Supplementary Note: Stepwise mutation of a nanobody against a DUF982 domain-containing protein

The target was a DUF982 domain-containing protein from Achromobacter.

Target sequence: MRSIPHADAIAFRGQLASFEFPSTARDARQAARTWFEAAPDMSPAQYRDQLFIEHCKGKADSPLERRIRRDAFKQAFALAMGHIVVEEARLHALPA

Starting nanobody, the first template, numbered sequentially from its first residue: EVQLVESGGGLVQAGGSLRLSCVASGITFEDAAFAWYRQPPGNERDWVATIMDDWTHEADSVKGRFTVSRDNAKNTLYLQMNSLEPEDTATYYCWDFDHRIWGQGTLVTVSS

Co-folded model of the target and the binder:
Amino acid sequence: MRSIPHADAIAFRGQLASFEFPSTARDARQAARTWFEAAPDMSPAQYRDQLFIEHCKGKADSPLERRIRRDAFKQAFALAMGHIVVEEARLHALPA
Amino acid sequence: EVQLVESGGGLVQAGGSLRLSCVASGITFEDAAFAWYRQPPGNERDWVATIMDDWTHEADSVKGRFTVSRDNAKNTLYLQMNSLEPEDTATYYCWDFDHRIWGQGTLVTVSS
């Protein structure tokens, strides 16, 4: 199993929502990795939203807090997906 | 069959603008997730921007200058590149996350 270097976690610097919700950004990165490696039969957006529901279980967020957390999750997921593909491209020849 | 075809690359002076297009065929475009990457000469491919649903995120190195967007009716992704710098010189590729395919690339050269 290929691992993502710790530098990917550092690459999330500067993201306000990541600073306010570090467990949210972490869970989003894990979800992106899992989607990429397990290749489930669903789109990345569908998987992201499913995992966000799981991430929020037990949290007593206000509507505003929930929206900010959702945006943080979406942002961290998208960033992680972008970096994961670069790592995979380095390990495999890219079609031209 | 699923294909991605980029276009819009070319030679431009620093400070200029270009808009790249990526036309997707054989794909249900509405729910798909896509990204732009670039490969500078002699370097590895770098992430530029991702679009997933209506959610977009651009890399810090291009934030404020590049904007990713999509037109679902035309099955087309766009990358609007403003305030171009010589360091933006690269072959630009679009990527389909769902089908794990690349386009052929379009070359952007930014002269100083």

All structures and binding effects described here were computed, not measured, and would need experiments to confirm them.

1. The first mutant carried F97W, in CDR3. In the template, Phe97 of the binder packed against Trp35, Met81 and Val85 of the target. The predicted consequence of the mutation for binding was impairment, and the template was retained. Trp97 kept all three modelled contacts and added Phe36, while Met52 of the binder lost its contact with target Pro44. That loss was the only visible cost, and the contacts do not otherwise explain the result.

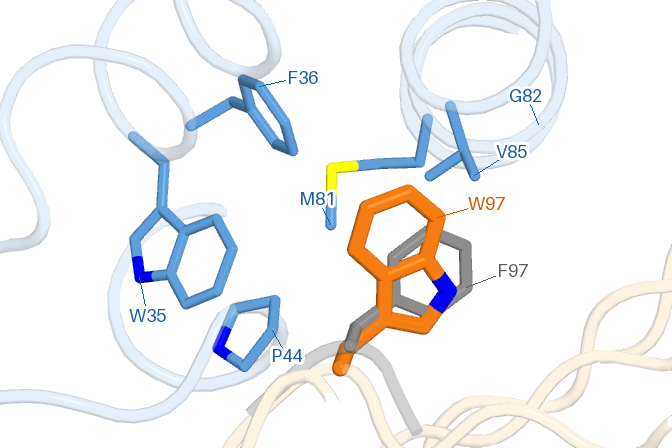
Close-up of F97W with target residues Trp35, Phe36, Pro44, Met81, Gly82 and Val85; the old side chain is gray, the new one orange and the target's residues blue. Here and below, any dashes link polar atoms that lie close in one sampled model; the discussion ignores those that don't recur across predictions.

2. The next mutant combined W55N in CDR2 with R100F in CDR3. Trp55 had packed against target Asp71, Lys74 and Gln75; Arg100 had packed on Phe36 and hydrogen-bonded to its backbone. Predicted binding strength for the double mutant was far lower than for the template, which was kept. The model gave no reliable placement of the new side chains. Losing the polar reach of Arg100 may have contributed, but the two mutations were not separated.

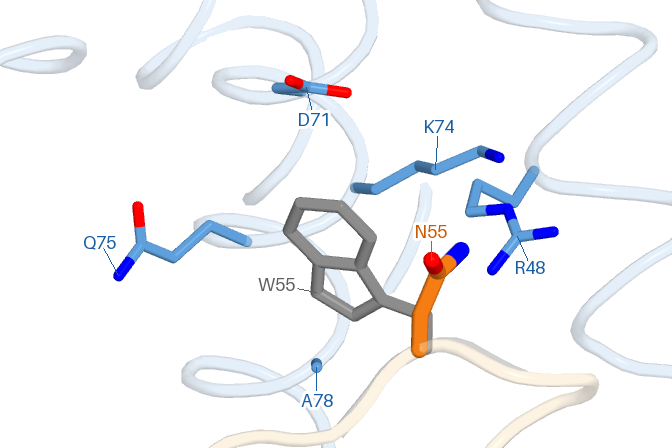
Close-up of W55N, with the mutant laid onto the earlier design's pose, and target residues Arg48, Asp71, Lys74, Gln75 and Ala78.

3. M52L in CDR2 was then paired with F97W. Met52 had packed against target Pro44, Ala45, Phe77 and Met81, and Phe97 against Trp35, Met81 and Val85. With both mutations, engagement with the target was predicted to be impaired, and the template stood. Leu52 touched only Arg48 and Phe77, whereas Trp97 again reached Trp35, Phe36, Met81 and Val85. The shorter leucine probably covered less of the nonpolar surface, although F97W alone had also been predicted to weaken binding.

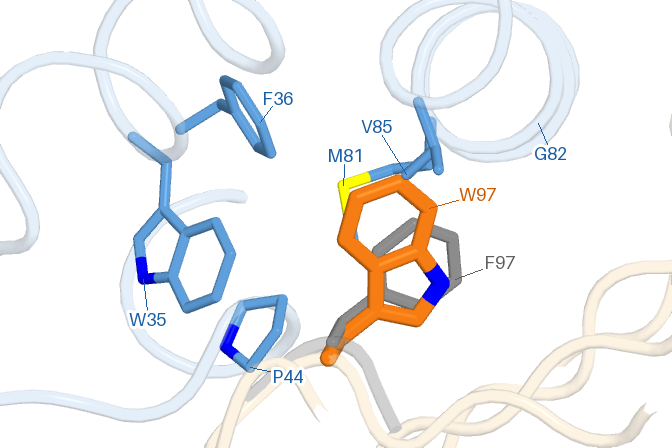
Close-up of F97W with target residues Trp35, Phe36, Pro44, Met81, Gly82 and Val85.

4. Two CDR3 mutations, D98S and R100K, came next. Asp98 had packed against target Pro44, and Arg100 had packed on Phe36 while hydrogen-bonding to its backbone. Relative to the template, the mutant was predicted to be an equivalent binder, and it was not carried forward. Ser98 made only marginal contact with Trp35 and Pro44. Lys100 kept both of arginine's interactions with Phe36, which probably reflects its similar length and positive charge.

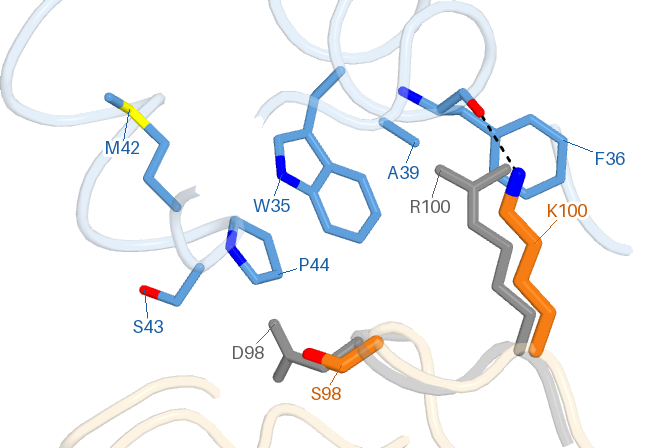
Close-up of R100K and D98S with target residues Trp35, Phe36, Ala39, Met42, Ser43 and Pro44.

5. This mutant joined M52D to R100K. Met52 had sat against Pro44, Ala45, Phe77 and Met81 of the target, and Arg100 had contacted Phe36 as before. The interaction was predicted to lose a great deal of strength against the template, which remained in place. Neither new side chain could be placed with confidence. A charged aspartate is poorly suited to a largely nonpolar patch, and R100K had been tolerated beside D98S, so M52D is the likelier cause, though not a proven one.

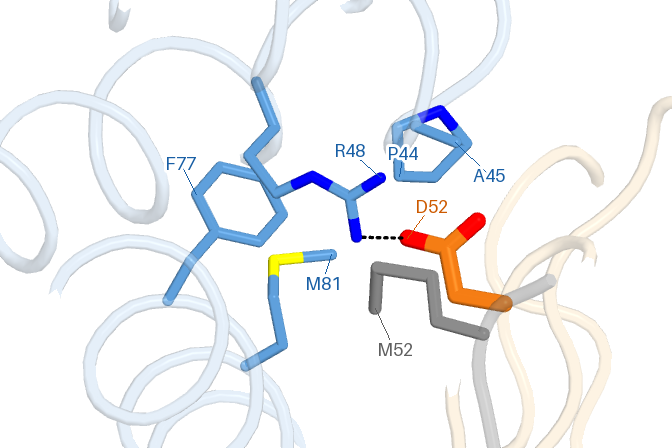
Close-up of M52D with target residues Pro44, Ala45, Arg48, Phe77 and Met81.

6. A33L in CDR1 and D53N in CDR2 were introduced together. Ala33 had packed against target Pro44. Asp53 had packed on Ala45 and formed a salt bridge with Arg48, despite lying near the like-charged Asp49. The predicted effect on binding was severe impairment, and the template was unchanged. The modelled interface was too uncertain for new contacts to be read. Asparagine cannot replace the charge that paired with Arg48, but the added bulk of Leu33 may equally have contributed.

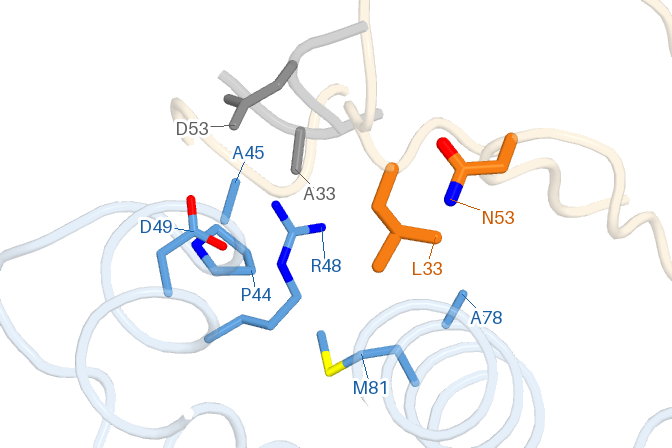
Close-up of A33L and D53N with target residues Pro44, Ala45, Arg48, Asp49, Ala78 and Met81.

7. A33I was tested alone, again replacing the small alanine that packed against target Pro44. Predicted binding strength was lower than for the template, which was retained. Ile33 still touched Pro44. Elsewhere, binder Met52 gained Ala78 but lost Ala45, Tyr93 gained Leu94, and Tyr37 no longer packed on Gly82; Asp53 also moved away from Asp49. The bulkier side chain may have displaced its neighbours without adding a contact of its own.

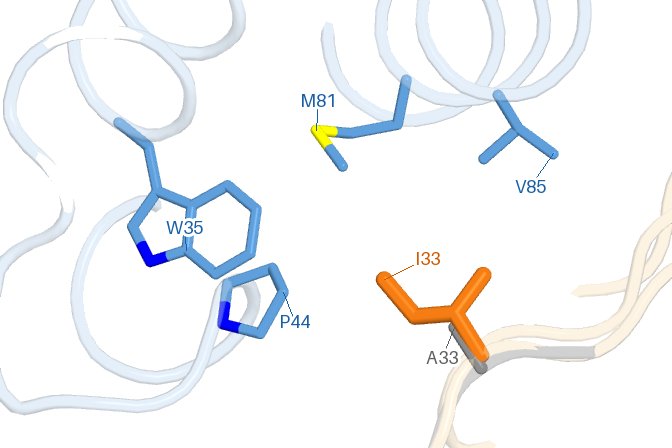
Close-up of A33I, with the old binder laid onto the new pose, and target residues Trp35, Pro44, Met81 and Val85.

8. F97L and D98N altered adjacent CDR3 positions. Phe97 had packed against Trp35, Met81 and Val85 of the target, and Asp98 against Pro44. With both mutations, target engagement was predicted to be strongly impaired, so the template was kept. No dependable contacts could be assigned to either new residue. Leucine lacks the aromatic ring of phenylalanine, a plausible handicap, but the pair leaves the cause unresolved.

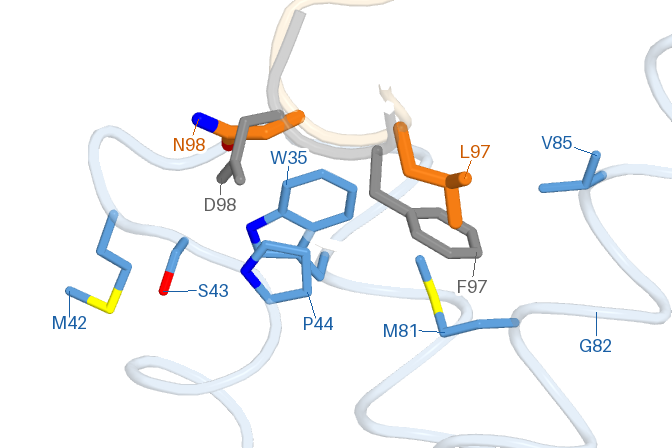
Close-up of F97L and D98N with target residues Trp35, Met42, Ser43, Pro44, Met81, Gly82 and Val85.

9. T50I in CDR2 was combined with F97M in CDR3. Thr50 had packed against target Ala78, and Phe97 against Trp35, Met81 and Val85. Relative to the template, this mutant was predicted to be a much poorer binder and was set aside. Its new contacts could not be modelled reliably. Loss of the aromatic ring at position 97 is again a possible reason, but T50I was never tested separately.

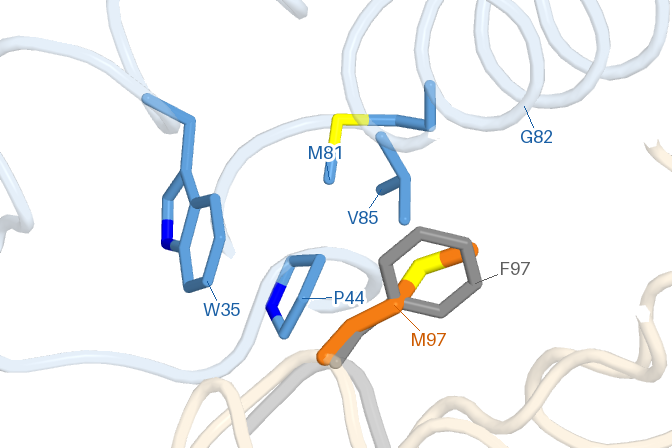
Close-up of F97M with target residues Trp35, Pro44, Met81, Gly82 and Val85.

10. M52R was a single mutation at the CDR2 methionine that had packed against Pro44, Ala45, Phe77 and Met81 of the target. The interaction was predicted to be far weaker than the template's, and the template stayed. Arg52 had no trustworthy modelled position. Its positive charge probably suited neither the nonpolar patch nor the nearby Arg48 of the target.

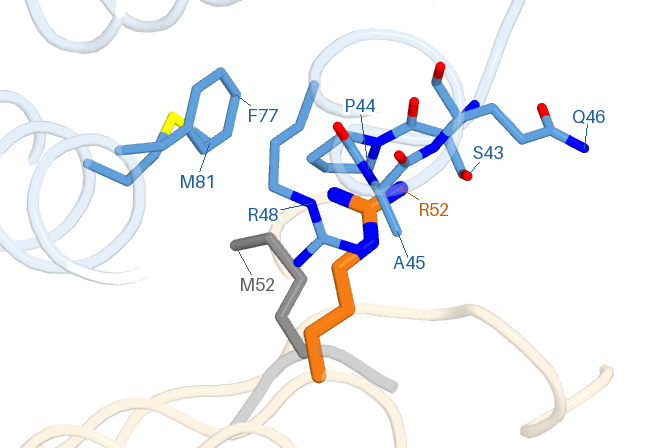
Close-up of M52R, with the mutant laid onto the earlier design's pose, and target residues Ser43, Pro44, Ala45, Gln46, Arg48, Phe77 and Met81.

11. A32H in CDR1 was paired with H57Y in CDR2. Ala32 had made no steady target contact; His57 had hydrogen-bonded to Gln75 and packed against Gln75 and Leu79. The predicted consequence for binding was enhancement, and this mutant became the new template. Tyr57 packed against Gln75 and Ala78, while His32 remained without steady contact. Arg100 of the binder gained a hydrogen bond to the backbone of Trp35. Contacts from Ala33 and Met52 to Pro44, and from Trp55 to Lys74, were lost. Tyrosine's larger aromatic surface may have helped, but the two mutations were not isolated.

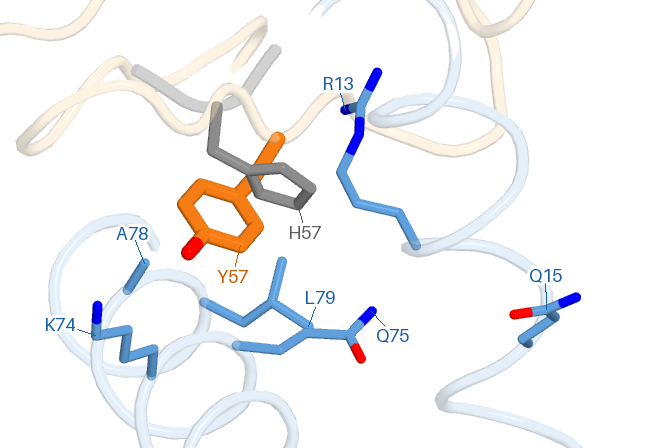
Close-up of H57Y with target residues Arg13, Gln15, Lys74, Gln75, Ala78 and Leu79.

12. D54T changed a CDR2 residue that had made no steady contact with the target. Predicted binding strength was level with that of the template, which was retained. Thr54 made no steady contact either, so there was probably little interaction to gain or lose.

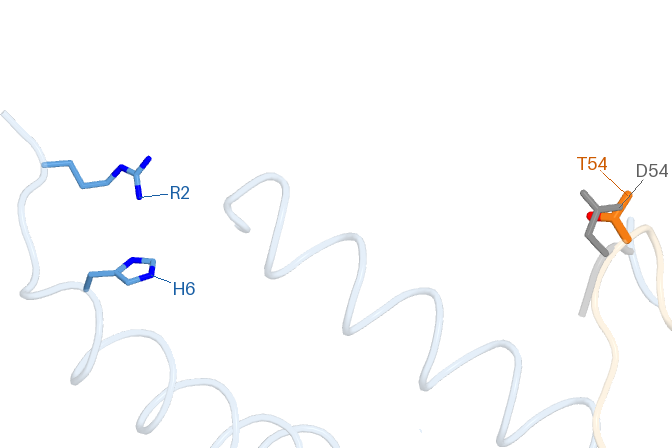
Close-up of D54T with target residues Arg2 and His6.

13. M52W and F97I were then combined. In the current template, Met52 packed against target Ala45 and Phe77, and Phe97 against Met81 and Val85. With these mutations, engagement was predicted to be badly impaired, and the template was kept. The new side chains could not be located confidently. The much larger tryptophan may not have fitted where methionine had, and Ile97 lacked an aromatic ring; either could have mattered.

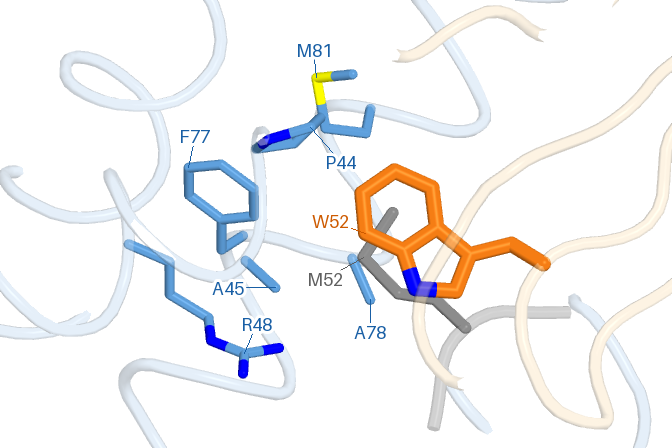
Close-up of M52W with target residues Pro44, Ala45, Arg48, Phe77, Ala78 and Met81.

14. W55D replaced a CDR2 tryptophan that, in this template, packed against Phe12 and Asp71 of the target. Relative to the template, the mutant was predicted to be a better binder, and it became the new template. Asp55 formed a salt bridge with target Lys74. Binder Met52 regained Pro44, while Asp98 lost it. The likely reason is the pairing of opposite charges, which the neutral tryptophan could not provide.

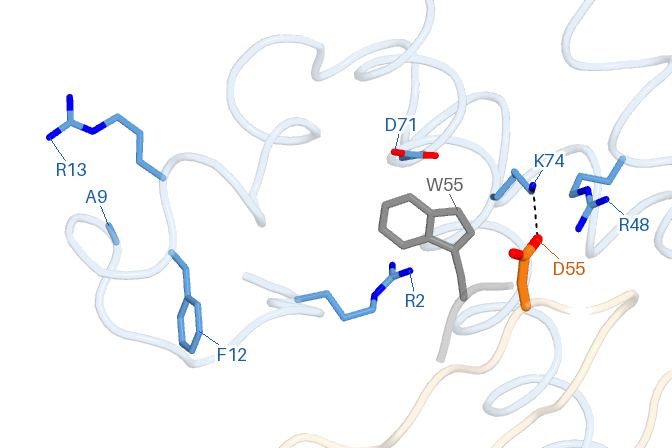
Close-up of W55D with target residues Arg2, Ala9, Phe12, Arg13, Arg48, Asp71 and Lys74.

15. F34L in CDR1 was introduced with F97W. Phe34 had made no steady target contact, and Phe97 had packed against Met81 and Val85. The interaction was predicted to keep the template's strength, and the template was not replaced. Leu34 also lacked steady contact. Trp97 touched Trp35, Phe36, Met81 and Val85, and binder Met52 gained Met81. These extra contacts brought no predicted gain, and the model does not show why.

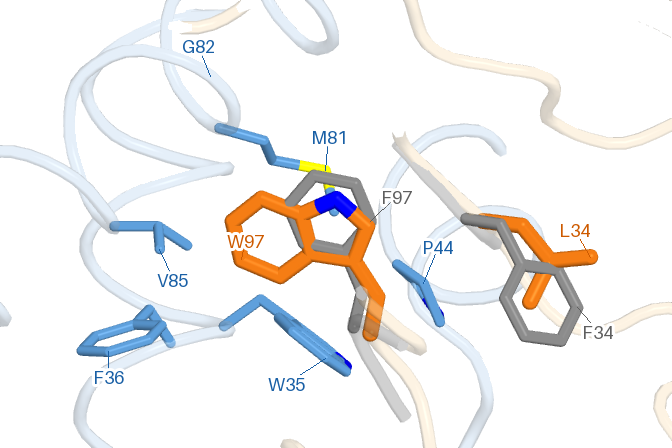
Close-up of F97W and F34L with target residues Trp35, Phe36, Pro44, Met81, Gly82 and Val85.

16. M52I was likewise combined with F97W. Met52 had packed against target Pro44, Ala45 and Phe77, and Phe97 against Met81 and Val85. The predicted outcome for binding was no net effect, and the template remained. Ile52 kept only Ala45, while Trp97 added Trp35 and Phe36. His32 gained Ser43, Ala33 gained Pro44, and Tyr37 gained a hydrogen bond to the backbone of Met81. Asp53 lost its salt bridge with Arg48 and its proximity to Asp49. These gains and losses may have offset one another.

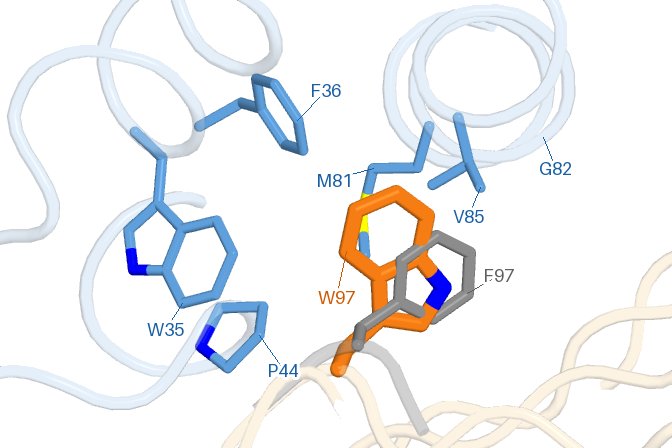
Close-up of F97W with target residues Trp35, Phe36, Pro44, Met81, Gly82 and Val85.

17. D53R in CDR2 was joined to R100V in CDR3. Asp53 had formed a salt bridge with target Arg48 near the like-charged Asp49; Arg100 had packed on Trp35 and Phe36 and hydrogen-bonded to both backbones. Predicted binding strength was far lower than for the template, which was kept. The pose shifted. Arg53 paired with Asp49 and packed on Ala45 but lay near like-charged Arg48, Val100 made no steady contact, and Met52 lost Pro44 and Ala45. Valine cannot form the side-chain hydrogen bonds of arginine, a likely part of the loss.

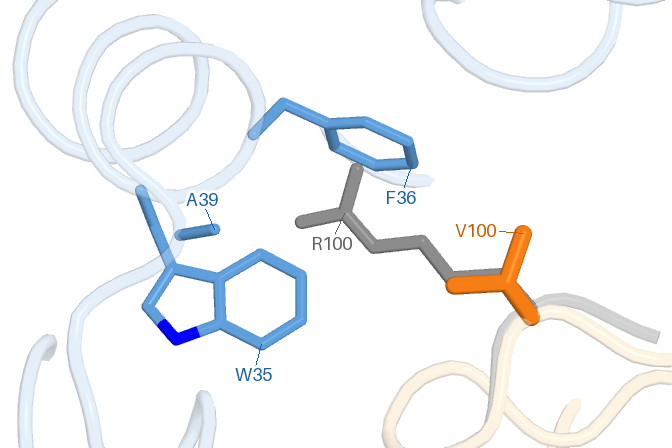
Close-up of R100V with target residues Trp35, Phe36 and Ala39.

The best design by prediction was the W55D mutant of paragraph 14, which carried A32H, W55D and H57Y relative to the starting nanobody. It was predicted to bind better than the start, with a moderately confident interface.

Final nanobody: EVQLVESGGGLVQAGGSLRLSCVASGITFEDHAFAWYRQPPGNERDWVATIMDDDTYEADSVKGRFTVSRDNAKNTLYLQMNSLEPEDTATYYCWDFDHRIWGQGTLVTVSS

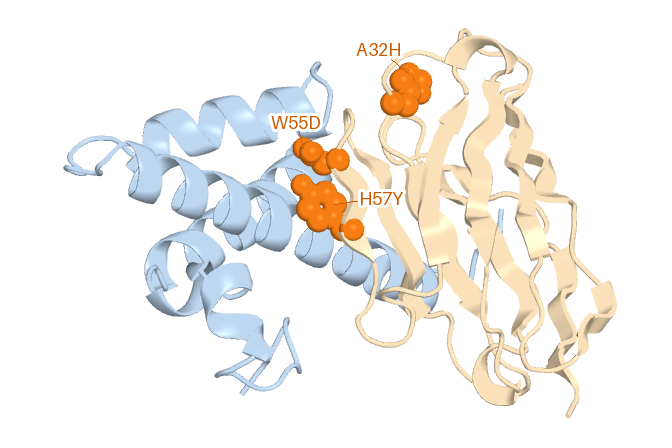
The whole final complex, with the target pale blue, the binder pale orange and the side chains that differ from the start shown as orange spheres.

Taken together, the predictions favored a binder that matched a nonpolar helical surface at its centre and charged residues at its edge. Position 52 appeared to need a medium-sized, uncharged nonpolar side chain against Pro44, Ala45 and Phe77: arginine alone was strongly disfavored, and aspartate and tryptophan fared badly in pairs. Position 97 favored an aromatic residue near Met81 and Val85. Phenylalanine was the safest choice, since tryptophan ranged from weaker to equivalent, and all pairs containing leucine, methionine or isoleucine did poorly. Position 33 favored small alanine over isoleucine.

At the edge, aspartate at position 55 suited Lys74, and aspartate at 53 suited Arg48, although both changes tested at 53 came with a second mutation. Position 100 favored a long, positively charged side chain that could reach the backbones of Trp35 and Phe36; lysine was tolerated, while phenylalanine and valine appeared only in poor pairs. Tyrosine at 57 looked favorable beside Gln75 and Ala78, but its benefit was not separated from that of A32H. Framework residues Tyr37, Glu44, Trp47 and Trp102 also contributed modelled contacts but were never varied. The predictions therefore advise against charge at position 52, added bulk at 33 and loss of the long polar side chain at 100.